Mutating a nanobody against a bacterial glutathione S-transferase

The target, a glutathione S-transferase from Gammaproteobacteria: MLKLHGFSSSNYYNVPKLALLEKGLPFEEVVSYTGVGPKYRPEYLQKSPLGKVPCVETPEGFISESRAIFEYIERAHPEPSLLPDTPFGVAKVQEFSQFIELYFELVARRLIPNLLSGRQADPAVLKEVESGLTKAAAALPTLSSFETFAYGDQFTLADIAAILNLPVVRDVGNRFFNKDPLAAVPGLSDYCARMEERPHVKTIRADAAADRPGFMAHLKELYGI

The starting binder, a nanobody (VHH): EVQLVESGGGVVQPGGSLRLSCAASGFAISLHRMYWYRQAAGIERELIASITFTGIKWYVDSVKGRFTISRDNSENTMYLQMNSLRAEDTGLYYCATRVDFGNRNTRVWGQGTLVTVSS

The site spans target loops and helices. It offers carboxylates (Glu79, Asp85, Asp153), nonpolar surfaces (Pro78, Pro84, Pro87, Phe88, Val90) and hydrogen-bonding groups (Thr86, Tyr151, Gln154).

All structures and outcomes here are computed, and none is measured. Each step mutates the incumbent, the best binder so far. Numbering runs sequentially along each chain and follows no antibody scheme.

1. What happens when we mutate arginine 98 to tyrosine in CDR3? Prediction: The variant underperforms in silico. Arg98 lies against target Asp85 and Gln154, its backbone hydrogen-bonding to the former. Tyr98 meets target Asp153 and Gln154, and two other binder residues each lose a contact with target Asp85. A looser hold on that aspartate may be the cost.

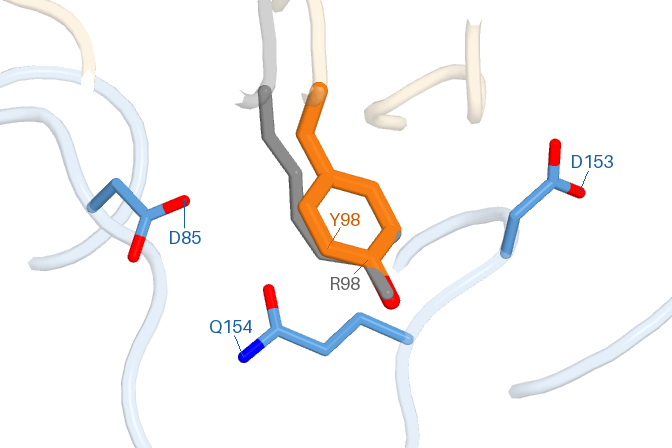
Arginine 98 to tyrosine, with the old side chain gray, the new one orange, and target Asp85, Asp153 and Gln154 blue. Only one of the repeated predictions is pictured each time, with dashes for its possible hydrogen bonds; some don't hold up in repeat predictions, and the text doesn't count them.

2. What about tryptophan 58 to tyrosine in CDR2, with aspartate 100 to tyrosine in CDR3? Prediction: Binding is far less likely, by the model. In the incumbent, Trp58 covers target Pro78 and Glu79, and Asp100 hydrogen-bonds to target Thr86 and Tyr151. The variant cannot be placed reliably, and neither mutation can be blamed alone.

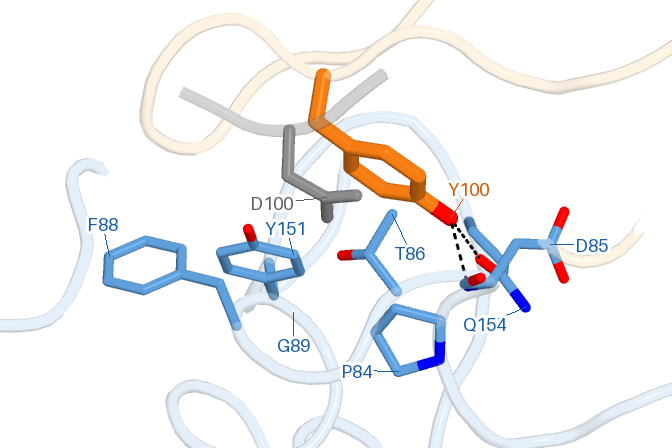
Aspartate 100 to tyrosine near target Thr86, Phe88 and Tyr151.

3. How does aspartate 100 to histidine fare alone? Prediction: It underperforms the incumbent in silico. His100 keeps both hydrogen bonds, but the binder's Asn103 loses its bonds to the backbone of target Thr142 and Leu143. The bulkier ring may unsettle the loop.

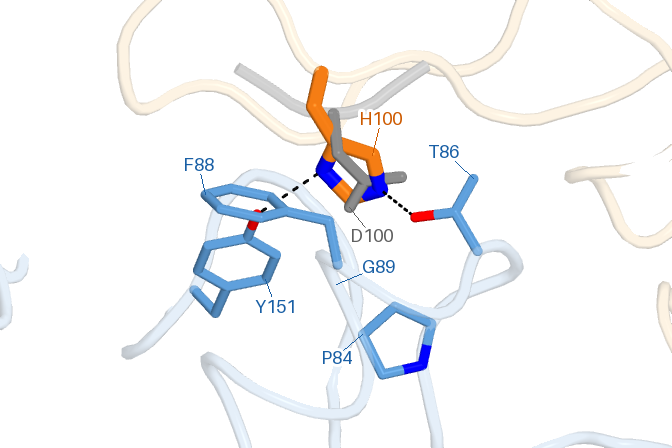
Aspartate 100 to histidine beside target Thr86 and Tyr151.

4. Suppose we combine arginine 33 to histidine in CDR1 with asparagine 105 to valine and threonine 106 to arginine in CDR3? Prediction: This design falls far below the incumbent in silico. No dependable pose emerges. Histidine probably cannot match Arg33's salt bridge to target Glu79, and valine lacks the amide that Asn105 offers target Asp153 and Gln154. Thr106 only grazes the target. The individual effects remain unknown.

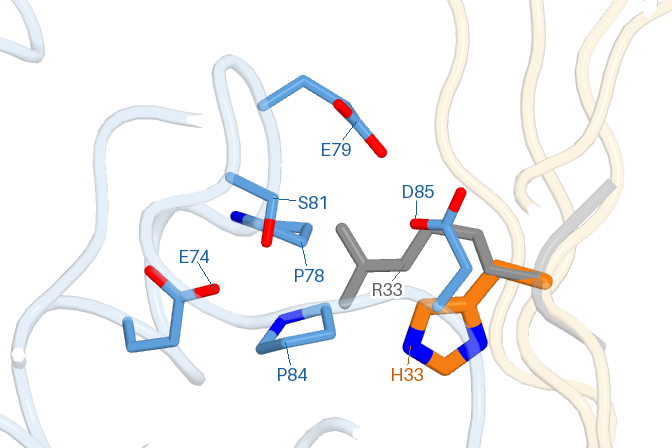
Arginine 33 to histidine, overlaid on the earlier pose, near target Glu79, Ser81 and Asp85.

5. What follows from lysine 57 to isoleucine in CDR2? Prediction: The variant outperforms in silico and becomes the incumbent. Neither side chain holds a steady contact, but neighboring Ile56 now rests on target Pro78. The effect may be indirect, with the beta-branched isoleucine steadying the local backbone.

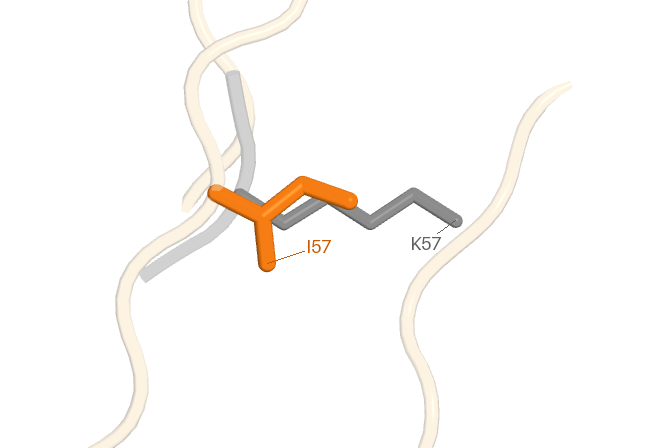
Lysine 57 to isoleucine, with no target residue close enough to draw.

6. And serine 50 to asparagine, also in CDR2? Prediction: By the model, it is less likely to bind. Both residues hydrogen-bond to target Glu79, but only serine also fits snugly against it, which suggests that a small donor suits this spot.

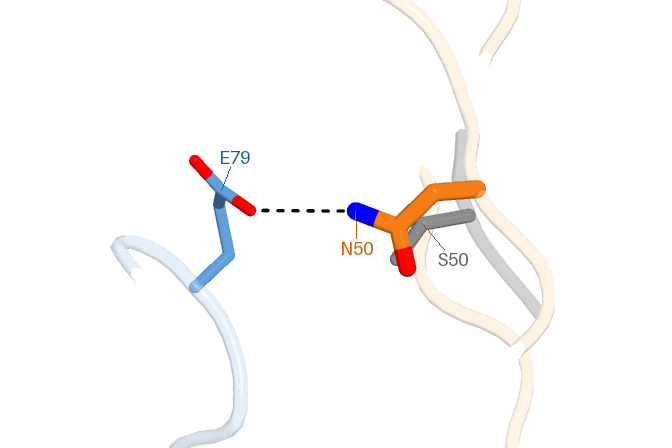
Serine 50 to asparagine beside target Glu79.

7. What does isoleucine 56 to phenylalanine do in the same loop? Prediction: In silico, it underperforms. Isoleucine's contact with target Pro78 gives way to a glancing touch on target Arg75. The flat ring apparently fits the proline less well.

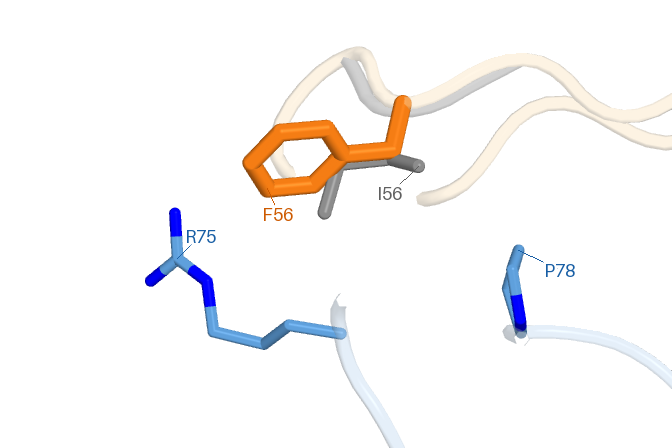
Isoleucine 56 to phenylalanine near target Arg75 and Pro78.

8. How about tryptophan 58 to threonine with asparagine 105 to glutamine? Prediction: The pair makes binding less likely, by the model. Thr58 still reaches target Glu79 but misses Pro78. Gln105 lies against target Tyr151 and Gly152 without asparagine's hydrogen bonds to target Asp153 and Gln154. Either loss could matter.

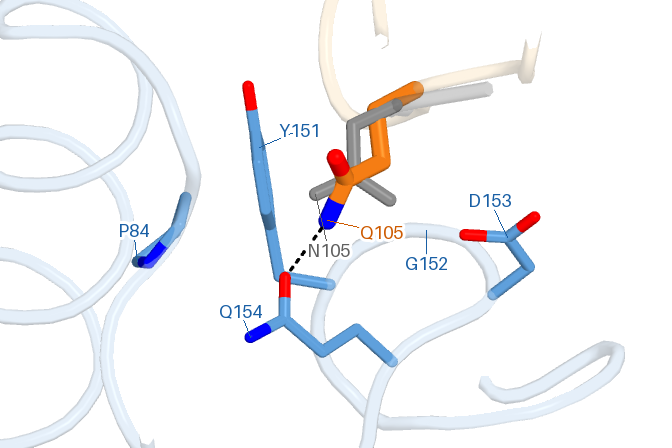
Asparagine 105 to glutamine near target Tyr151, Gly152, Asp153 and Gln154.

9. What comes of tryptophan 58 to tyrosine plus, in CDR3, asparagine 103 to proline and asparagine 105 to glutamate? Prediction: The trio underperforms by a wide margin in silico. Tyr58 keeps tryptophan's partners, and Glu105 shifts toward target Pro84, Asp85 and Thr86. Pro103, which cannot donate hydrogen bonds, loses those to target Lys92, Thr142, Leu143 and Gly152, while the binder's Asp100 loses its bond to target Thr86. Proline is a plausible culprit, though it is not tested alone.

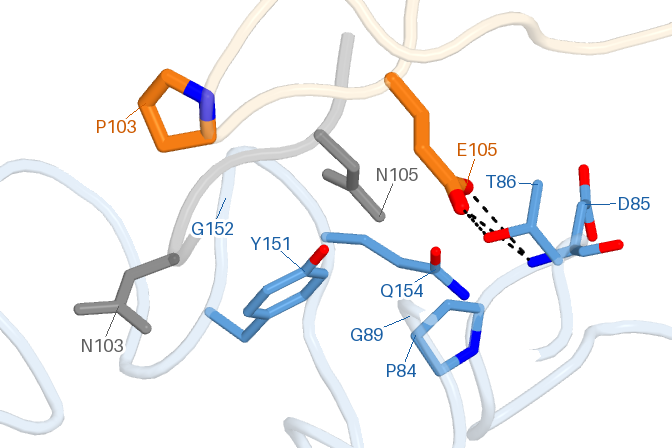
Asparagine 105 to glutamate and asparagine 103 to proline near target Asp85, Thr86 and Tyr151.

10. What if aspartate 100 to glutamate accompanies asparagine 105 to glutamate? Prediction: This design is more likely to bind, by the model, and both mutations are kept. The longer Glu100 retains the bonds to target Thr86 and Tyr151 and reaches Phe88. Glu105 hydrogen-bonds to target Thr86 and the backbone of Asp85 and Thr86. Together these may outweigh having Glu105 near the like charge of target Asp85.

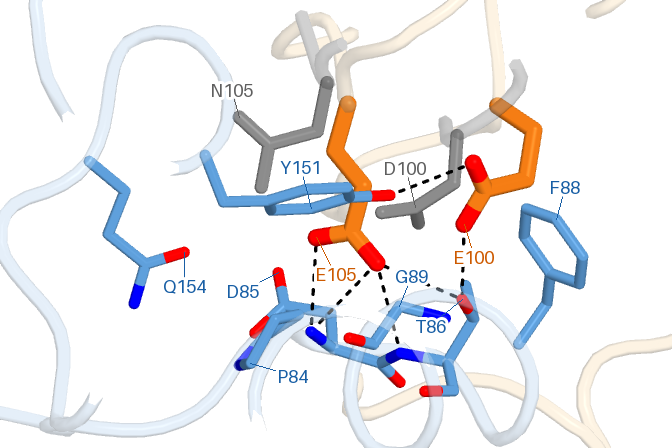
Aspartate 100 to glutamate and asparagine 105 to glutamate near target Asp85, Thr86 and Phe88.

11. Where do leucine 31 to valine and arginine 33 to tyrosine in CDR1, with phenylalanine 53 to tryptophan in CDR2, take us? Prediction: The result underperforms in silico. The binder adopts a different pose, with Val31 at target Arg170, Tyr33 at target Asp171 and Trp53 against target Ile163 and Pro167. Losing Arg33's salt bridges to target Glu74, Glu79 and Asp85 may help dislodge it, as may altered packing around target Pro87.

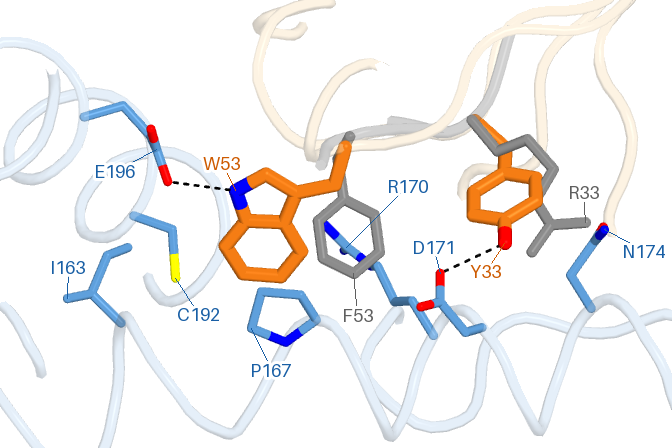
Phenylalanine 53 to tryptophan and arginine 33 to tyrosine near target Pro167, Arg170 and Asp171, with the old binder overlaid on the new pose.

12. What of isoleucine 29 to leucine, arginine 33 to lysine and phenylalanine 53 to tyrosine, in those same loops? Prediction: They outperform the incumbent in silico, and all three carry forward. Lys33 keeps the salt bridge to target Glu79 and the backbone bond to target Asp85, but sheds arginine's other polar contacts. Tyr53 covers target Asp85, Thr86, Pro87 and Val90 just as phenylalanine does, and position 29 has no lasting contact. The contacts do not explain the gain.

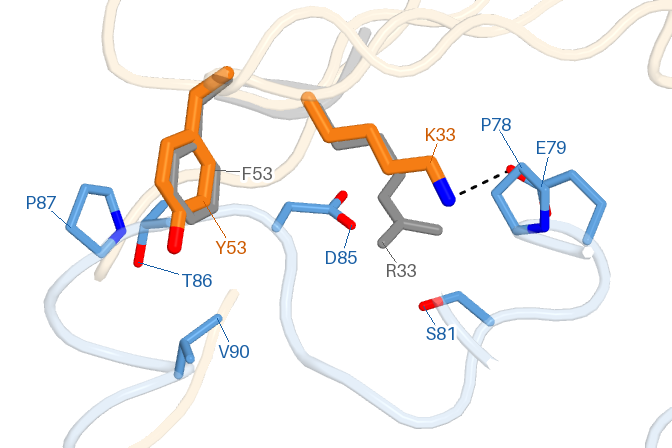
Arginine 33 to lysine and phenylalanine 53 to tyrosine near target Glu79, Asp85 and Pro87.

13. How does phenylalanine 101 to asparagine in CDR3 compare? Prediction: Binding becomes more likely, by the model, giving a new incumbent. Neither residue steadily touches the target, yet Arg98 regains contacts with target Asp85 and Gln154, and Glu105 settles against target Tyr151. Asparagine perhaps lets the loop seat better.

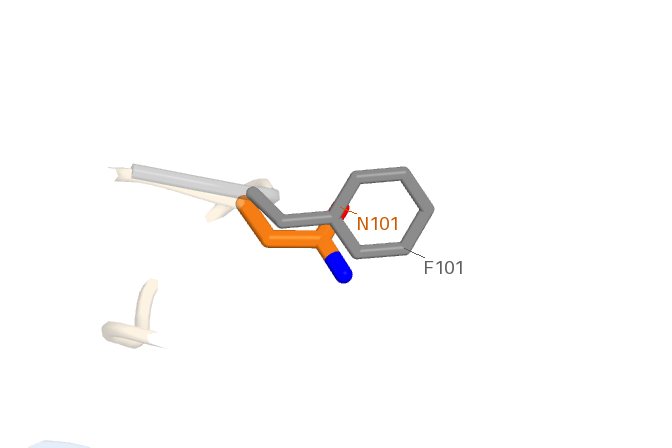
Phenylalanine 101 to asparagine, with no target residue near enough to show.

14. What do arginine 98 to threonine and glutamate 100 to asparagine do together? Prediction: They underperform in silico. Thr98 hydrogen-bonds to target Asp85 but no longer reaches Gln154, and Asn100 bonds to target Thr86 and Tyr151 but leaves Phe88. The shorter side chains seem to lose more than is repaid by a new salt bridge from the binder's Arg107 to target Asp85.

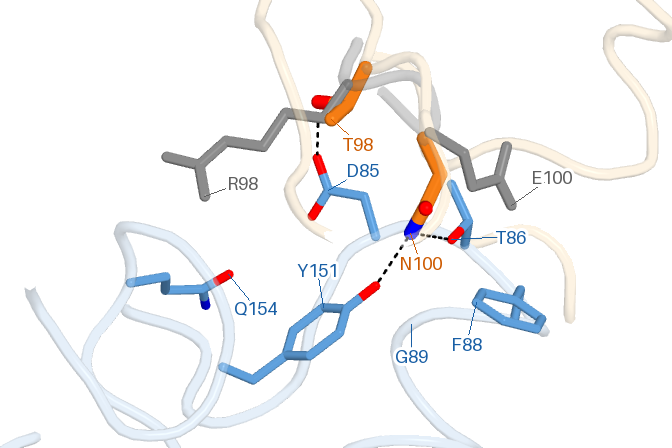
Arginine 98 to threonine and glutamate 100 to asparagine near target Asp85, Phe88 and Gln154.

15. What is the effect of glutamate 105 to glutamine alone? Prediction: The variant is far less likely to bind, by the model. The amide removes the like-charge pairing and bonds to target Gln154, but forfeits the hydrogen bonds to target Asp85 and Thr86. Since size barely changes, the carboxylate, which accepts bonds through both oxygens, appears to be what counts.

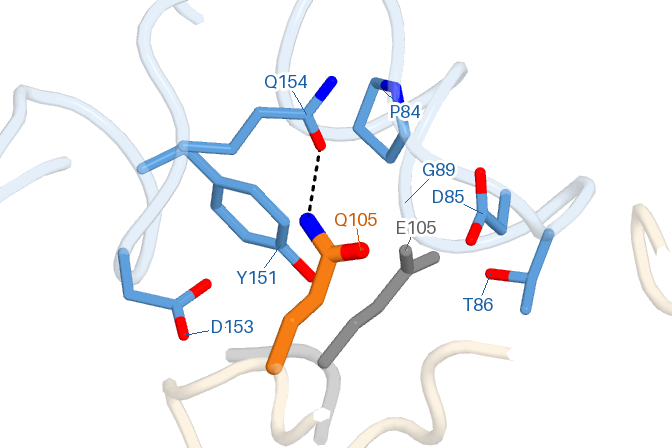
Glutamate 105 to glutamine near target Asp85, Thr86 and Gln154.

16. Suppose we try leucine 31 to arginine, tyrosine 53 to phenylalanine and glutamate 105 to arginine? Prediction: In silico, the design underperforms heavily. It has no trustworthy pose. Earlier incumbents carry Phe53, so suspicion falls more on reversing the charge at 105 or disturbing Leu31's contact with target Pro87.

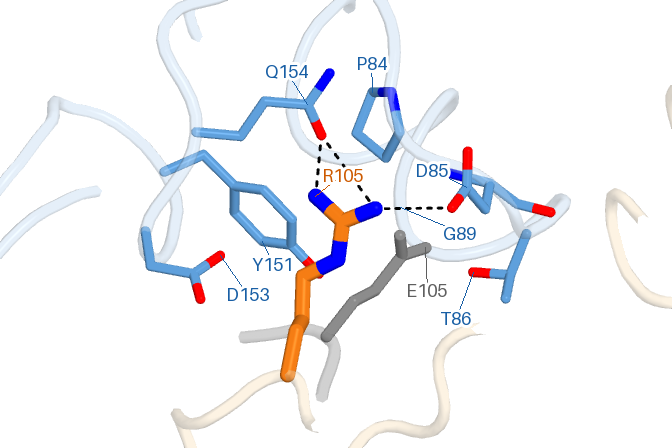
Glutamate 105 to arginine near target Asp85, Thr86 and Asp153.

17. And glutamate 100 to aspartate with glutamate 105 to tyrosine? Prediction: By the model, binding is much less likely. Asp100 loses the bond to target Thr86 and only brushes Phe88 and Tyr151. Tyr105 bonds to target Asp85, Asp153 and Gln154 but also lets go of Thr86, and CDR2 loses contacts too. The new bonds seemingly cannot replace the old ones.

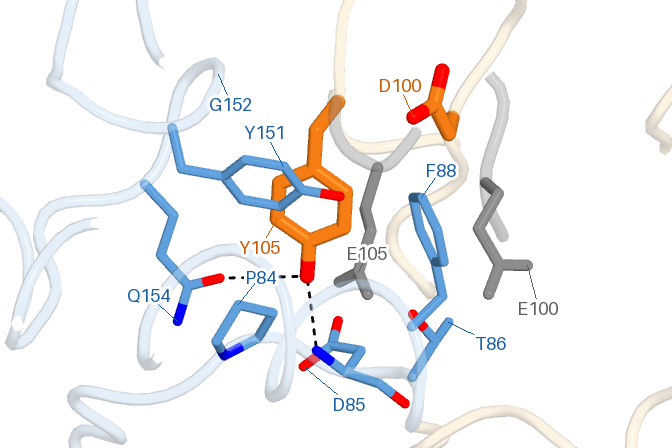
Glutamate 100 to aspartate and glutamate 105 to tyrosine near target Thr86, Phe88 and Tyr151.

The best design comes from step 13, has a confidently predicted interface, and far outperforms the start in silico: EVQLVESGGGVVQPGGSLRLSCAASGFALSLHKMYWYRQAAGIERELIASITYTGIIWYVDSVKGRFTISRDNSENTMYLQMNSLRAEDTGLYYCATRVENGNRETRVWGQGTLVTVSS

Its new residues are Leu29, Lys33, Tyr53, Ile57, Glu100, Asn101 and Glu105.

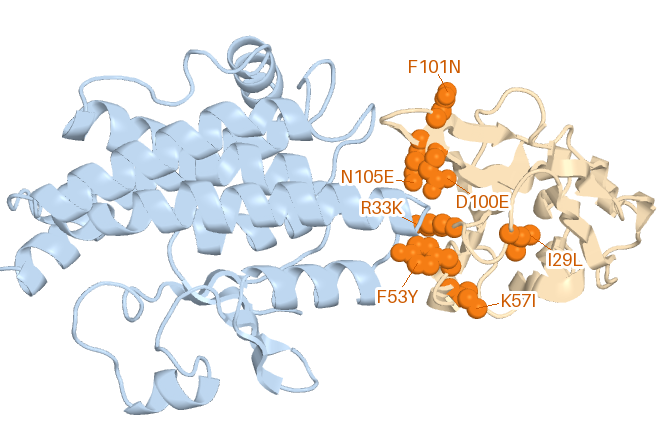
The final complex, with the target pale blue, the binder pale orange and the mutated side chains as orange spheres.

So what does this target want? The predictions favor a binder that surrounds target Asp85 and Thr86. In CDR3, they favor glutamates at 100 and 105, both bonding to that threonine, with the clearest evidence for 105. Arg98 and Tyr35 hold the aspartate. Target Glu79 is best met by a positive side chain at binder position 33 and a small donor at 50. The target's prolines call for nonpolar cover: Leu31 and an aromatic ring at 53 over Pro87, and Ile56 and Trp58 over Pro78. Ile57 and Asn101 help without steady contact.

The predictions disfavor rings at binder positions 56, 98 and 100, asparagine at 50, and giving up the carboxylate at 105, despite the target's nearby acids. Proline at 103 and rings at 33 also look unfavorable, though they are tested only alongside other mutations.